User: The target is a bacterial gamma-glutamylcyclotransferase AIG2-like domain-containing protein.

Target sequence: MTAATVYLFSYGTLQDKAVQLANFGRELSGSADAMPGYEQSWVEITDPDVLATSGKTHHPILRPGSENSAPISGTVFQITPEELAAADSYEVSDYKRVSVVLQSGIEAWVYVSA

Starting nanobody, numbered sequentially: QVQLVESGGGLAKPGGSLRLSCVATGTSSRFTPAGWYRQAPGKDRELVAEINVLGSTNYADSVKGRFTISRDDAKNAVYLQMSDLKSEDTAVYYCNINFIKLYRGQFYLLDYWGQGTRVTVSS

In silico complex, binder last:
């Protein structure tokens, strides 16, 4: 039996253990990494449930960067394809999942704003 | 807007059974950890039972072997089967459901509570 591993990169809230436990039922194994080719910016939170729960007015988004953009720091997690599919099932706003090659050379998925 | 609707409470005799239900409306996503809490008069709210996204359960010692939590993801529902009821089980029972929202590439943990359903166990 091959235990297939996929990589999921997070620059935001998935780094919180409570989010990991709620989403996957376990704390994830991860390591520091960085994602080149994107720029981080901040957008206003307009969803009432997210505003009420997070206590924040803005949250980070990623969009394609310039050739001089510094890599985005974050955590790369090892998960299963089944766990990736489960994470996809939480569709409540515009987002997409893209594949990137991290600074370490790891090919990872990342959720970005569409 | 997510709303939790609790039902199944009421009056029971010692040794009896009740089944509590909690249905989340206003969402179609798989819900995350859910649980039942209770609060008796003059006491703090306490965890009774919880079930995580994978179906793993945890119970307060006072209810182990008598209560069973379960979930039905298709109906966005969580249940508490209460058996061998005792007078000390008298309380208002609250449903708690967490919901994950993936909002513009970020995961947010949303925490919802029901308004409570009263359970009274008396001879």
């Amino acid at each position: 039996m091959t235990a297939a591993t996929v990589y999921l990169f997070s620059y935001g809230t998935l780094q919180d253990k409570a989010v990991q436990l709620a989403n996957f039922g376990r704390e994830l194994s991860g390591s520091a990494d960085a994602m080149p080719g994107y720029e981080q910016s901040w957008v206003e939170i307009t969803d009432p449930d997210v505003l009420a729960t997070s206590g924040k007015t803005h949250h980070p988004i990623l969009r394609p960067g310039s050739e001089n953009s510094a890599p985005i720091s974050g955590t790369v997690f090892q998960i299963t394809p089944e766990e990736l599919a489960a994470a996809d099932s939480y569709e409540v706003s515009d987002y997409k999942r893209v594949s990137v090659v991290l600074q370490s050379g790891i090919e990872a998925w990342v959720y970005v704003s569409a | 807007q997510v709303q939790l609707v609790e039902s199944g409470g009421g009056l029971a005799k010692p040794g009896g059974s009740l089944r509590l239900s909690c249905v989340a409306t206003g969402t179609s996503s798989r819900f995350t950890p859910a649980g039942w809490y209770r609060q008796a008069p003059g006491k703090d709210r306490e965890l009774v039972a919880e079930i995580n996204v994978l179906g793993s359960t945890n119970y307060a010692d006072s209810v182990k072997g008598r209560f069973t939590i379960s979930r039905d993801d298709a109906k966005n529902a969580v249940y508490l089967q209460m058996s061998d009821l005792k007078s000390e089980d008298t309380a208002v029972y609250y449903c708690n459901i967490n919901f994950i929202k993936l909002y513009r590439g970020q995961f947010y943990l949303l925490d919802y509570w029901g308004q409570g359903t009263r359970v009274t166990v008396s001879s």

All structures and effects discussed here are computed predictions, not measurements.

What do Arg104Trp and Leu109Ile do in the binder's CDR3? Arg104 rests on target His59, and Leu109 on Ala18 and Ala22.

Model: Together they are predicted to be neutral, so the starting design remains the current lead. Trp104 adds target Val43, Ile61 and a hydrogen bond to Asp94, while Ile109 adds Val19 and a backbone bond to Thr53. Binder Gln106 loses target Tyr11, perhaps offsetting these gains.

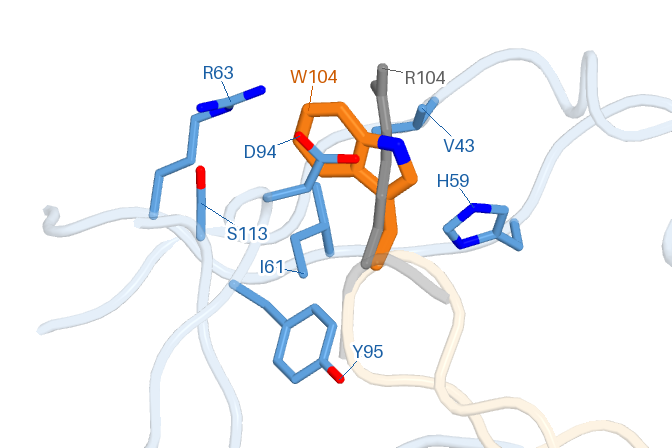
Arg104Trp near target His59, Ile61 and Asp94, with the old side chain gray, the new one orange and target residues blue. Only one of the repeated predictions is pictured each time, with dashes for its possible hydrogen bonds; a bond that most other predictions lack is treated as absent in the text.

User: What about Val53Thr with Gln106Asn? In CDR2, Val53 touches target Phe24, while Gln106 hydrogen-bonds to Tyr11 and the Thr13 backbone.

Model: Predicted affinity is far lower, with no reliable binding pose. Added polarity beside Phe24 or a shorter reach toward Thr13 could be responsible.

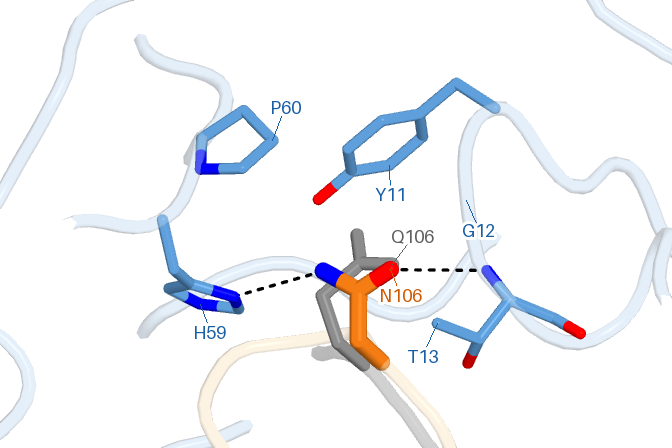
Gln106Asn near target Tyr11 and Thr13.

User: And Thr32Met with Leu110Arg? Thr32, in CDR1, meets target Ala22, and Leu110 lies against Asp49 and Thr53.

Model: This variant scores far below the current lead and cannot be placed confidently. Both side chains grow longer, and either might crowd the target helix it faces.

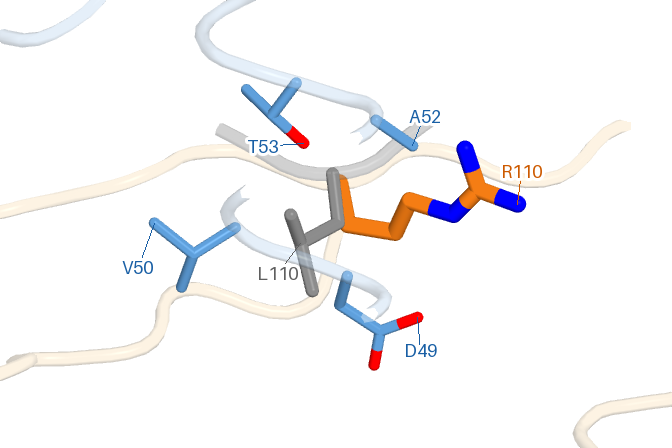
Leu110Arg beside target Asp49 and Thr53.

User: How does Val53Pro with Leu109Tyr fare? The originals contact target Phe24 and the Ala18/Ala22 surface, respectively.

Model: The pair is predicted to be very harmful, leaving the docking uncertain. Proline may distort CDR2, or tyrosine may be too bulky against the helix.

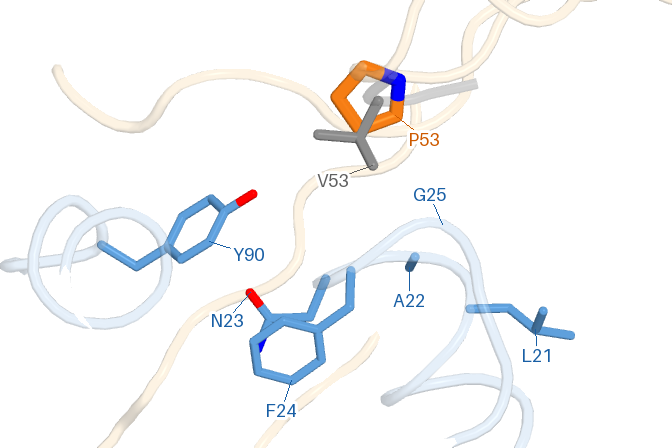
Val53Pro near target Phe24, overlaid on the earlier design's pose.

User: What of Thr32Ser with Phe107His? Thr32 touches target Ala22, while Phe107 sits among Leu14, Val19, Asn23, Ala87 and Tyr111, its backbone bonded to Thr13.

Model: Predicted affinity is higher, making this the current lead. Ser32 hydrogen-bonds to the target's Ala22 backbone. His107 gives up Val19 and Asn23 but bonds to the Ala87 backbone. Either new bond could help, and this variant cannot separate them.

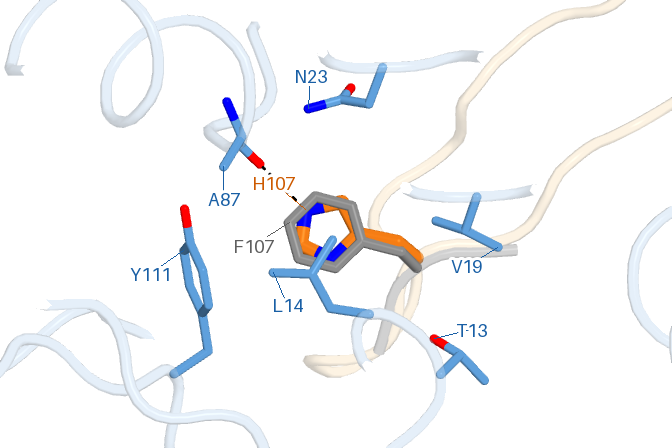
Phe107His among target Leu14, Ala87 and Tyr111.

User: In this lead, Arg104 touches target Val43, bonds to Glu44 and His59, and forms a salt bridge with Asp94. What does Arg104Lys do?

Model: It is predicted to be harmless, with no gain to carry forward. Lysine keeps those contacts except Asp94, suggesting that this salt bridge contributes little.

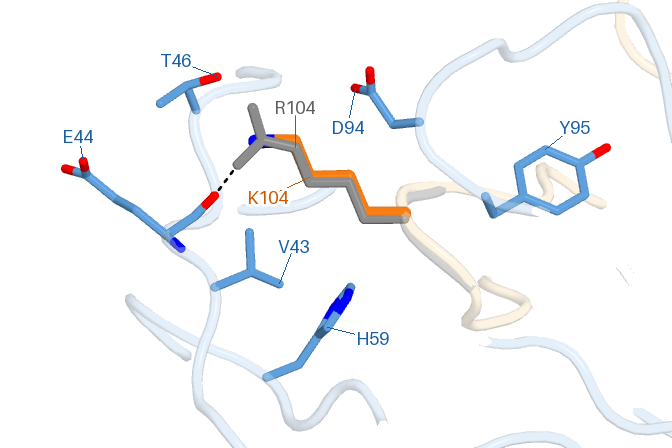
Arg104Lys near target Val43, Glu44 and Asp94.

User: And Gln106Asn alone? Gln106 now touches target Gly12 and His59, and bonds to the Thr13 side chain and the Thr13 and Pro60 backbones.

Model: That scores below the current lead. Asparagine keeps both backbone bonds and gains one to His59, but loses Gly12 and the bond to Thr13's side chain. The shorter residue probably fits less well, which may also partly explain its result alongside Val53Thr.

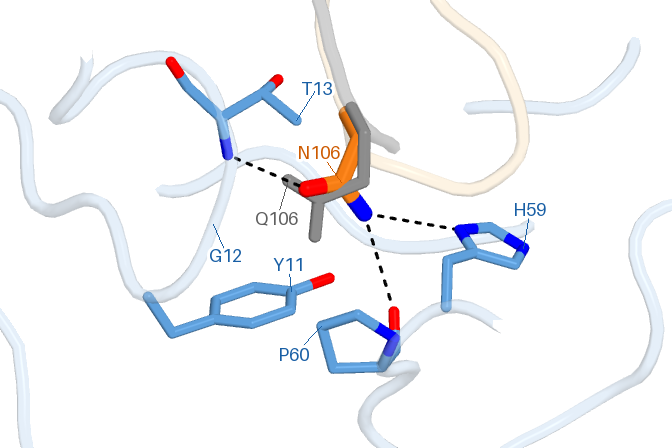
Gln106Asn among target Gly12, Thr13, His59 and Pro60.

User: What about Leu54Ile, where CDR2 rests on target Gly25?

Model: Predicted affinity is about unchanged, so leucine stays. Isoleucine only grazes target Phe24 and Gly25, suggesting a peripheral position.

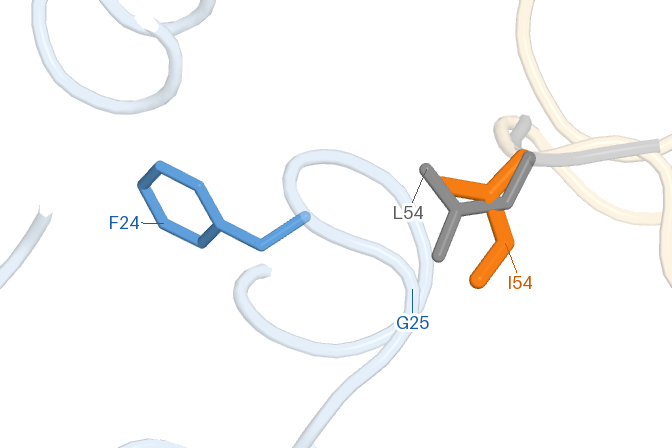
Leu54Ile beside target Phe24 and Gly25.

User: Suppose His107Phe reverses the earlier substitution. His107 contacts target Leu14, Ala87 and Tyr111, with bonds to Thr13 and the Ala87 backbone.

Model: The reversal is predicted to be deleterious. Phenylalanine touches more of the target, adding Val19, Asn23 and Tyr90, but its ring cannot hydrogen-bond to Ala87. With Ser32 held constant, this shows histidine is preferred, probably because its polar ring satisfies that backbone group.

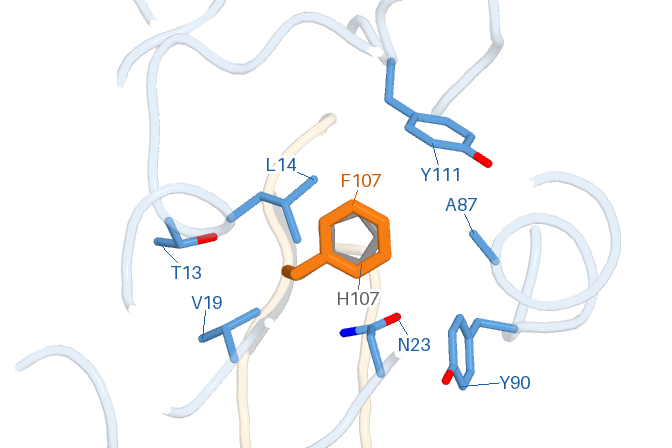
His107Phe among target Val19, Asn23, Ala87 and Tyr90.

User: How about Leu102Tyr with Tyr112Phe? Leu102 nestles against target Asp88, Ser89, Tyr95 and Tyr111, and Tyr112 hydrogen-bonds to Asp49.

Model: Predicted affinity is lower. Tyr102 keeps Tyr95 but trades the other contacts for Glu91, while Phe112 touches Asp49 without a hydroxyl to bond with. Either poorer packing or the missing bond could account for it.

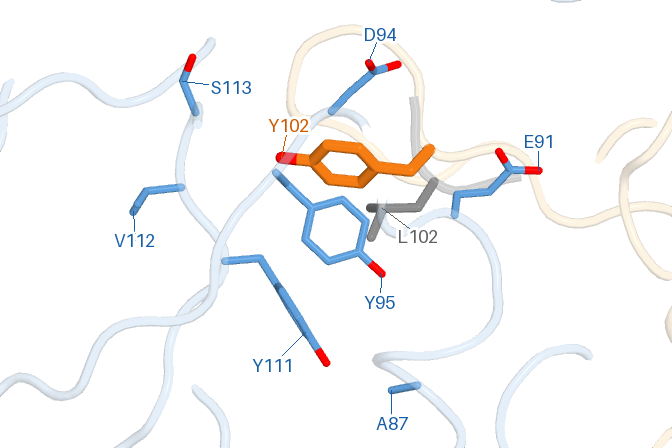
Leu102Tyr near target Glu91, Tyr95 and Tyr111.

User: And Tyr103Leu with Gly105Leu? Tyr103 lies against target Ile45, Asp47, Val50 and His59, bonding to Thr46 and Asp47. Gly105 just brushes Tyr11, Ile61, Tyr95 and Tyr111.

Model: This variant scores far below the current lead, and no dependable pose emerges. Leu103 cannot make tyrosine's side-chain hydrogen bonds, and Leu105 may lack room or hinder the loop's turn.

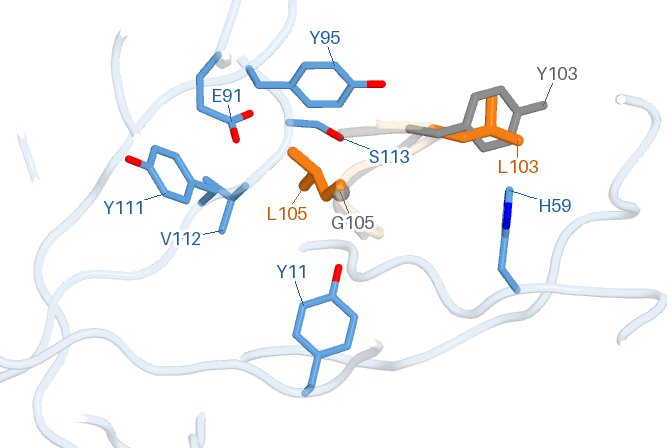
Tyr103Leu and Gly105Leu with target Tyr11, His59, Tyr95 and Tyr111.

User: What if Tyr103Arg alone replaces that tyrosine beside target Thr46 and Asp47?

Model: It is predicted to be beneficial and becomes the current lead. Arginine gives up the aromatic packing, touches target Val92, and forms salt bridges with Asp47 and Asp94. Positive charge likely suits this acidic pair. Binder Ser28 and Ser29 also gain hydrogen bonds to target Glu91, which may contribute.

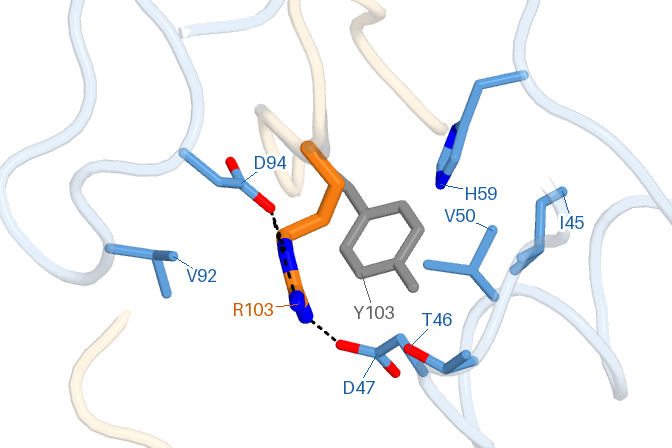
Tyr103Arg near target Asp47, Val92 and Asp94.

User: How does Arg104Lys fare here? Arg104 now contacts target Val43 and His59, pairs with Asp94's charge and hydrogen-bonds to Ser113.

Model: It is predicted to be neutral, and the lead stands. Lysine loses Val43, the salt bridge and the Ser113 bond, yet still lies against His59, Asp94 and Ser113. Its backbone bond to Asp94 persists, so arginine's tip seems dispensable.

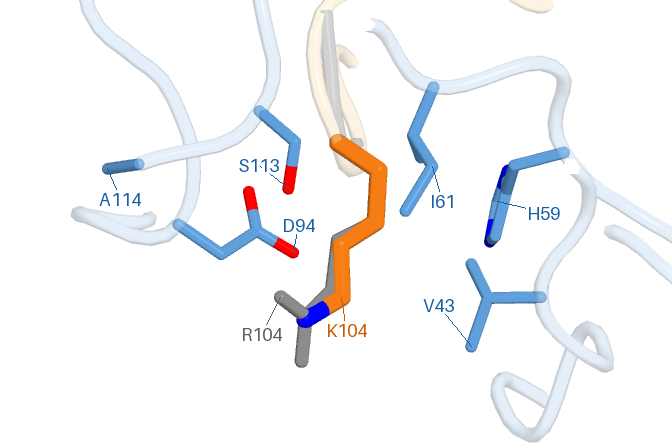
Arg104Lys near target His59, Asp94 and Ser113.

User: And Ser29Thr together with Arg104Lys? Ser29 bonds to target Glu91 through both backbone and side chain.

Model: The variant scores level with the current lead and is not kept. Lys104 behaves as before. Thr29 retains the side-chain bond to Glu91, which may suffice, although the backbone bonds from binder positions 28 and 29 disappear.

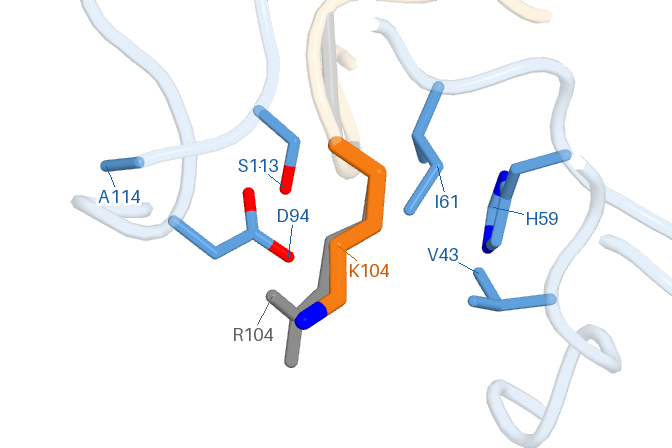
Arg104Lys beside target Asp94 and Ser113 in the Ser29Thr variant.

User: What about Pro33Ser with Arg104Lys? Pro33, in CDR1, leans on target Ala22.

Model: Predicted affinity is higher, and both substitutions enter the current lead. Ser33 makes no stable target contact, and Lys104 sits as before. Since lysine alone is predicted to be neutral, Pro33Ser is the likely source, by itself or in combination. The contacts do not explain why.

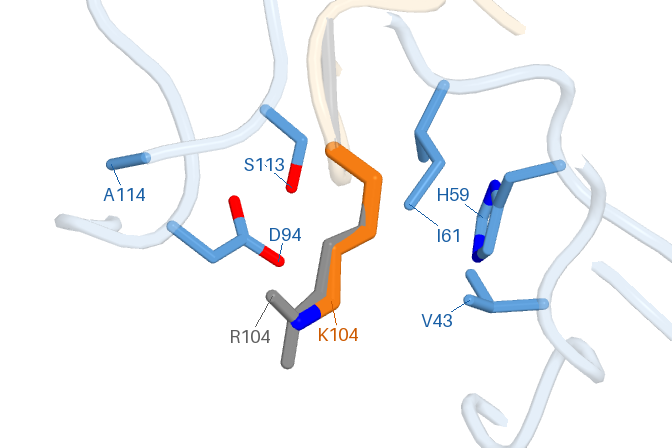
Arg104Lys beside target His59 and Asp94 in the Pro33Ser variant.

User: And Gly105Tyr with His107Trp? Gly105 skims target Asp94, Tyr95 and Tyr111 through Ser113, while His107 sits against Leu14 and Tyr111, bonded to Thr13 and Ala87.

Model: The pair is predicted to be strongly deleterious, with no trustworthy pose. Either large ring might overfill its space.

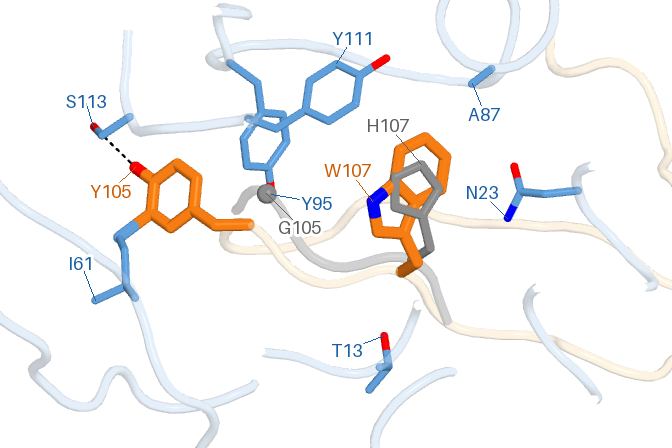
Gly105Tyr and His107Trp near target Ala87, Tyr95 and Tyr111.

User: Which design is best overall, and what does this target want?

Model: The best carries Thr32Ser, Pro33Ser, Tyr103Arg, Arg104Lys and Phe107His. Its predicted affinity is far higher than the starting design's, and its modelled interface is confident.

Final sequence: QVQLVESGGGLAKPGGSLRLSCVATGTSSRFSSAGWYRQAPGKDRELVAEINVLGSTNYADSVKGRFTISRDDAKNAVYLQMSDLKSEDTAVYYCNINFIKLRKGQHYLLDYWGQGTRVTVSS

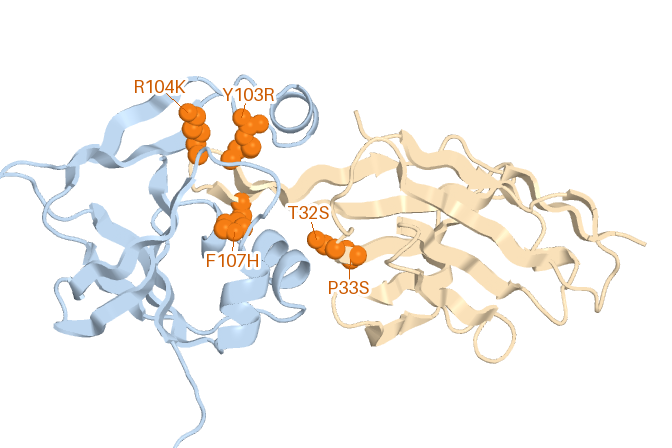
The final complex, with the target pale blue, the binder pale orange and substituted side chains as orange spheres.

The predictions favor an interface carried mainly by CDR3. The clearest preferences are binder Arg103, bridging target Asp47 and Asp94; Gln106, reaching Tyr11 and Thr13; and His107, a modest polar ring that bonds to the Ala87 backbone. Binder Lys101 adds positive charge beside target Asp47 and Asp49, while position 104 accepts arginine or lysine.

In CDR1, the predictions favor serine at 33, apparently indirectly, and accept small hydroxyl side chains at 29, facing target Glu91, and at 32, facing Ala22.

Evidence from paired substitutions is less certain, but supports keeping binder Gly105, Tyr112's hydroxyl toward target Asp49, and moderate aliphatic side chains at 53, 102, 109 and 110. Avoid shortening Gln106 or removing His107's polarity, and be wary of bulk at 105, since both variants that enlarge it lose a reliable predicted pose.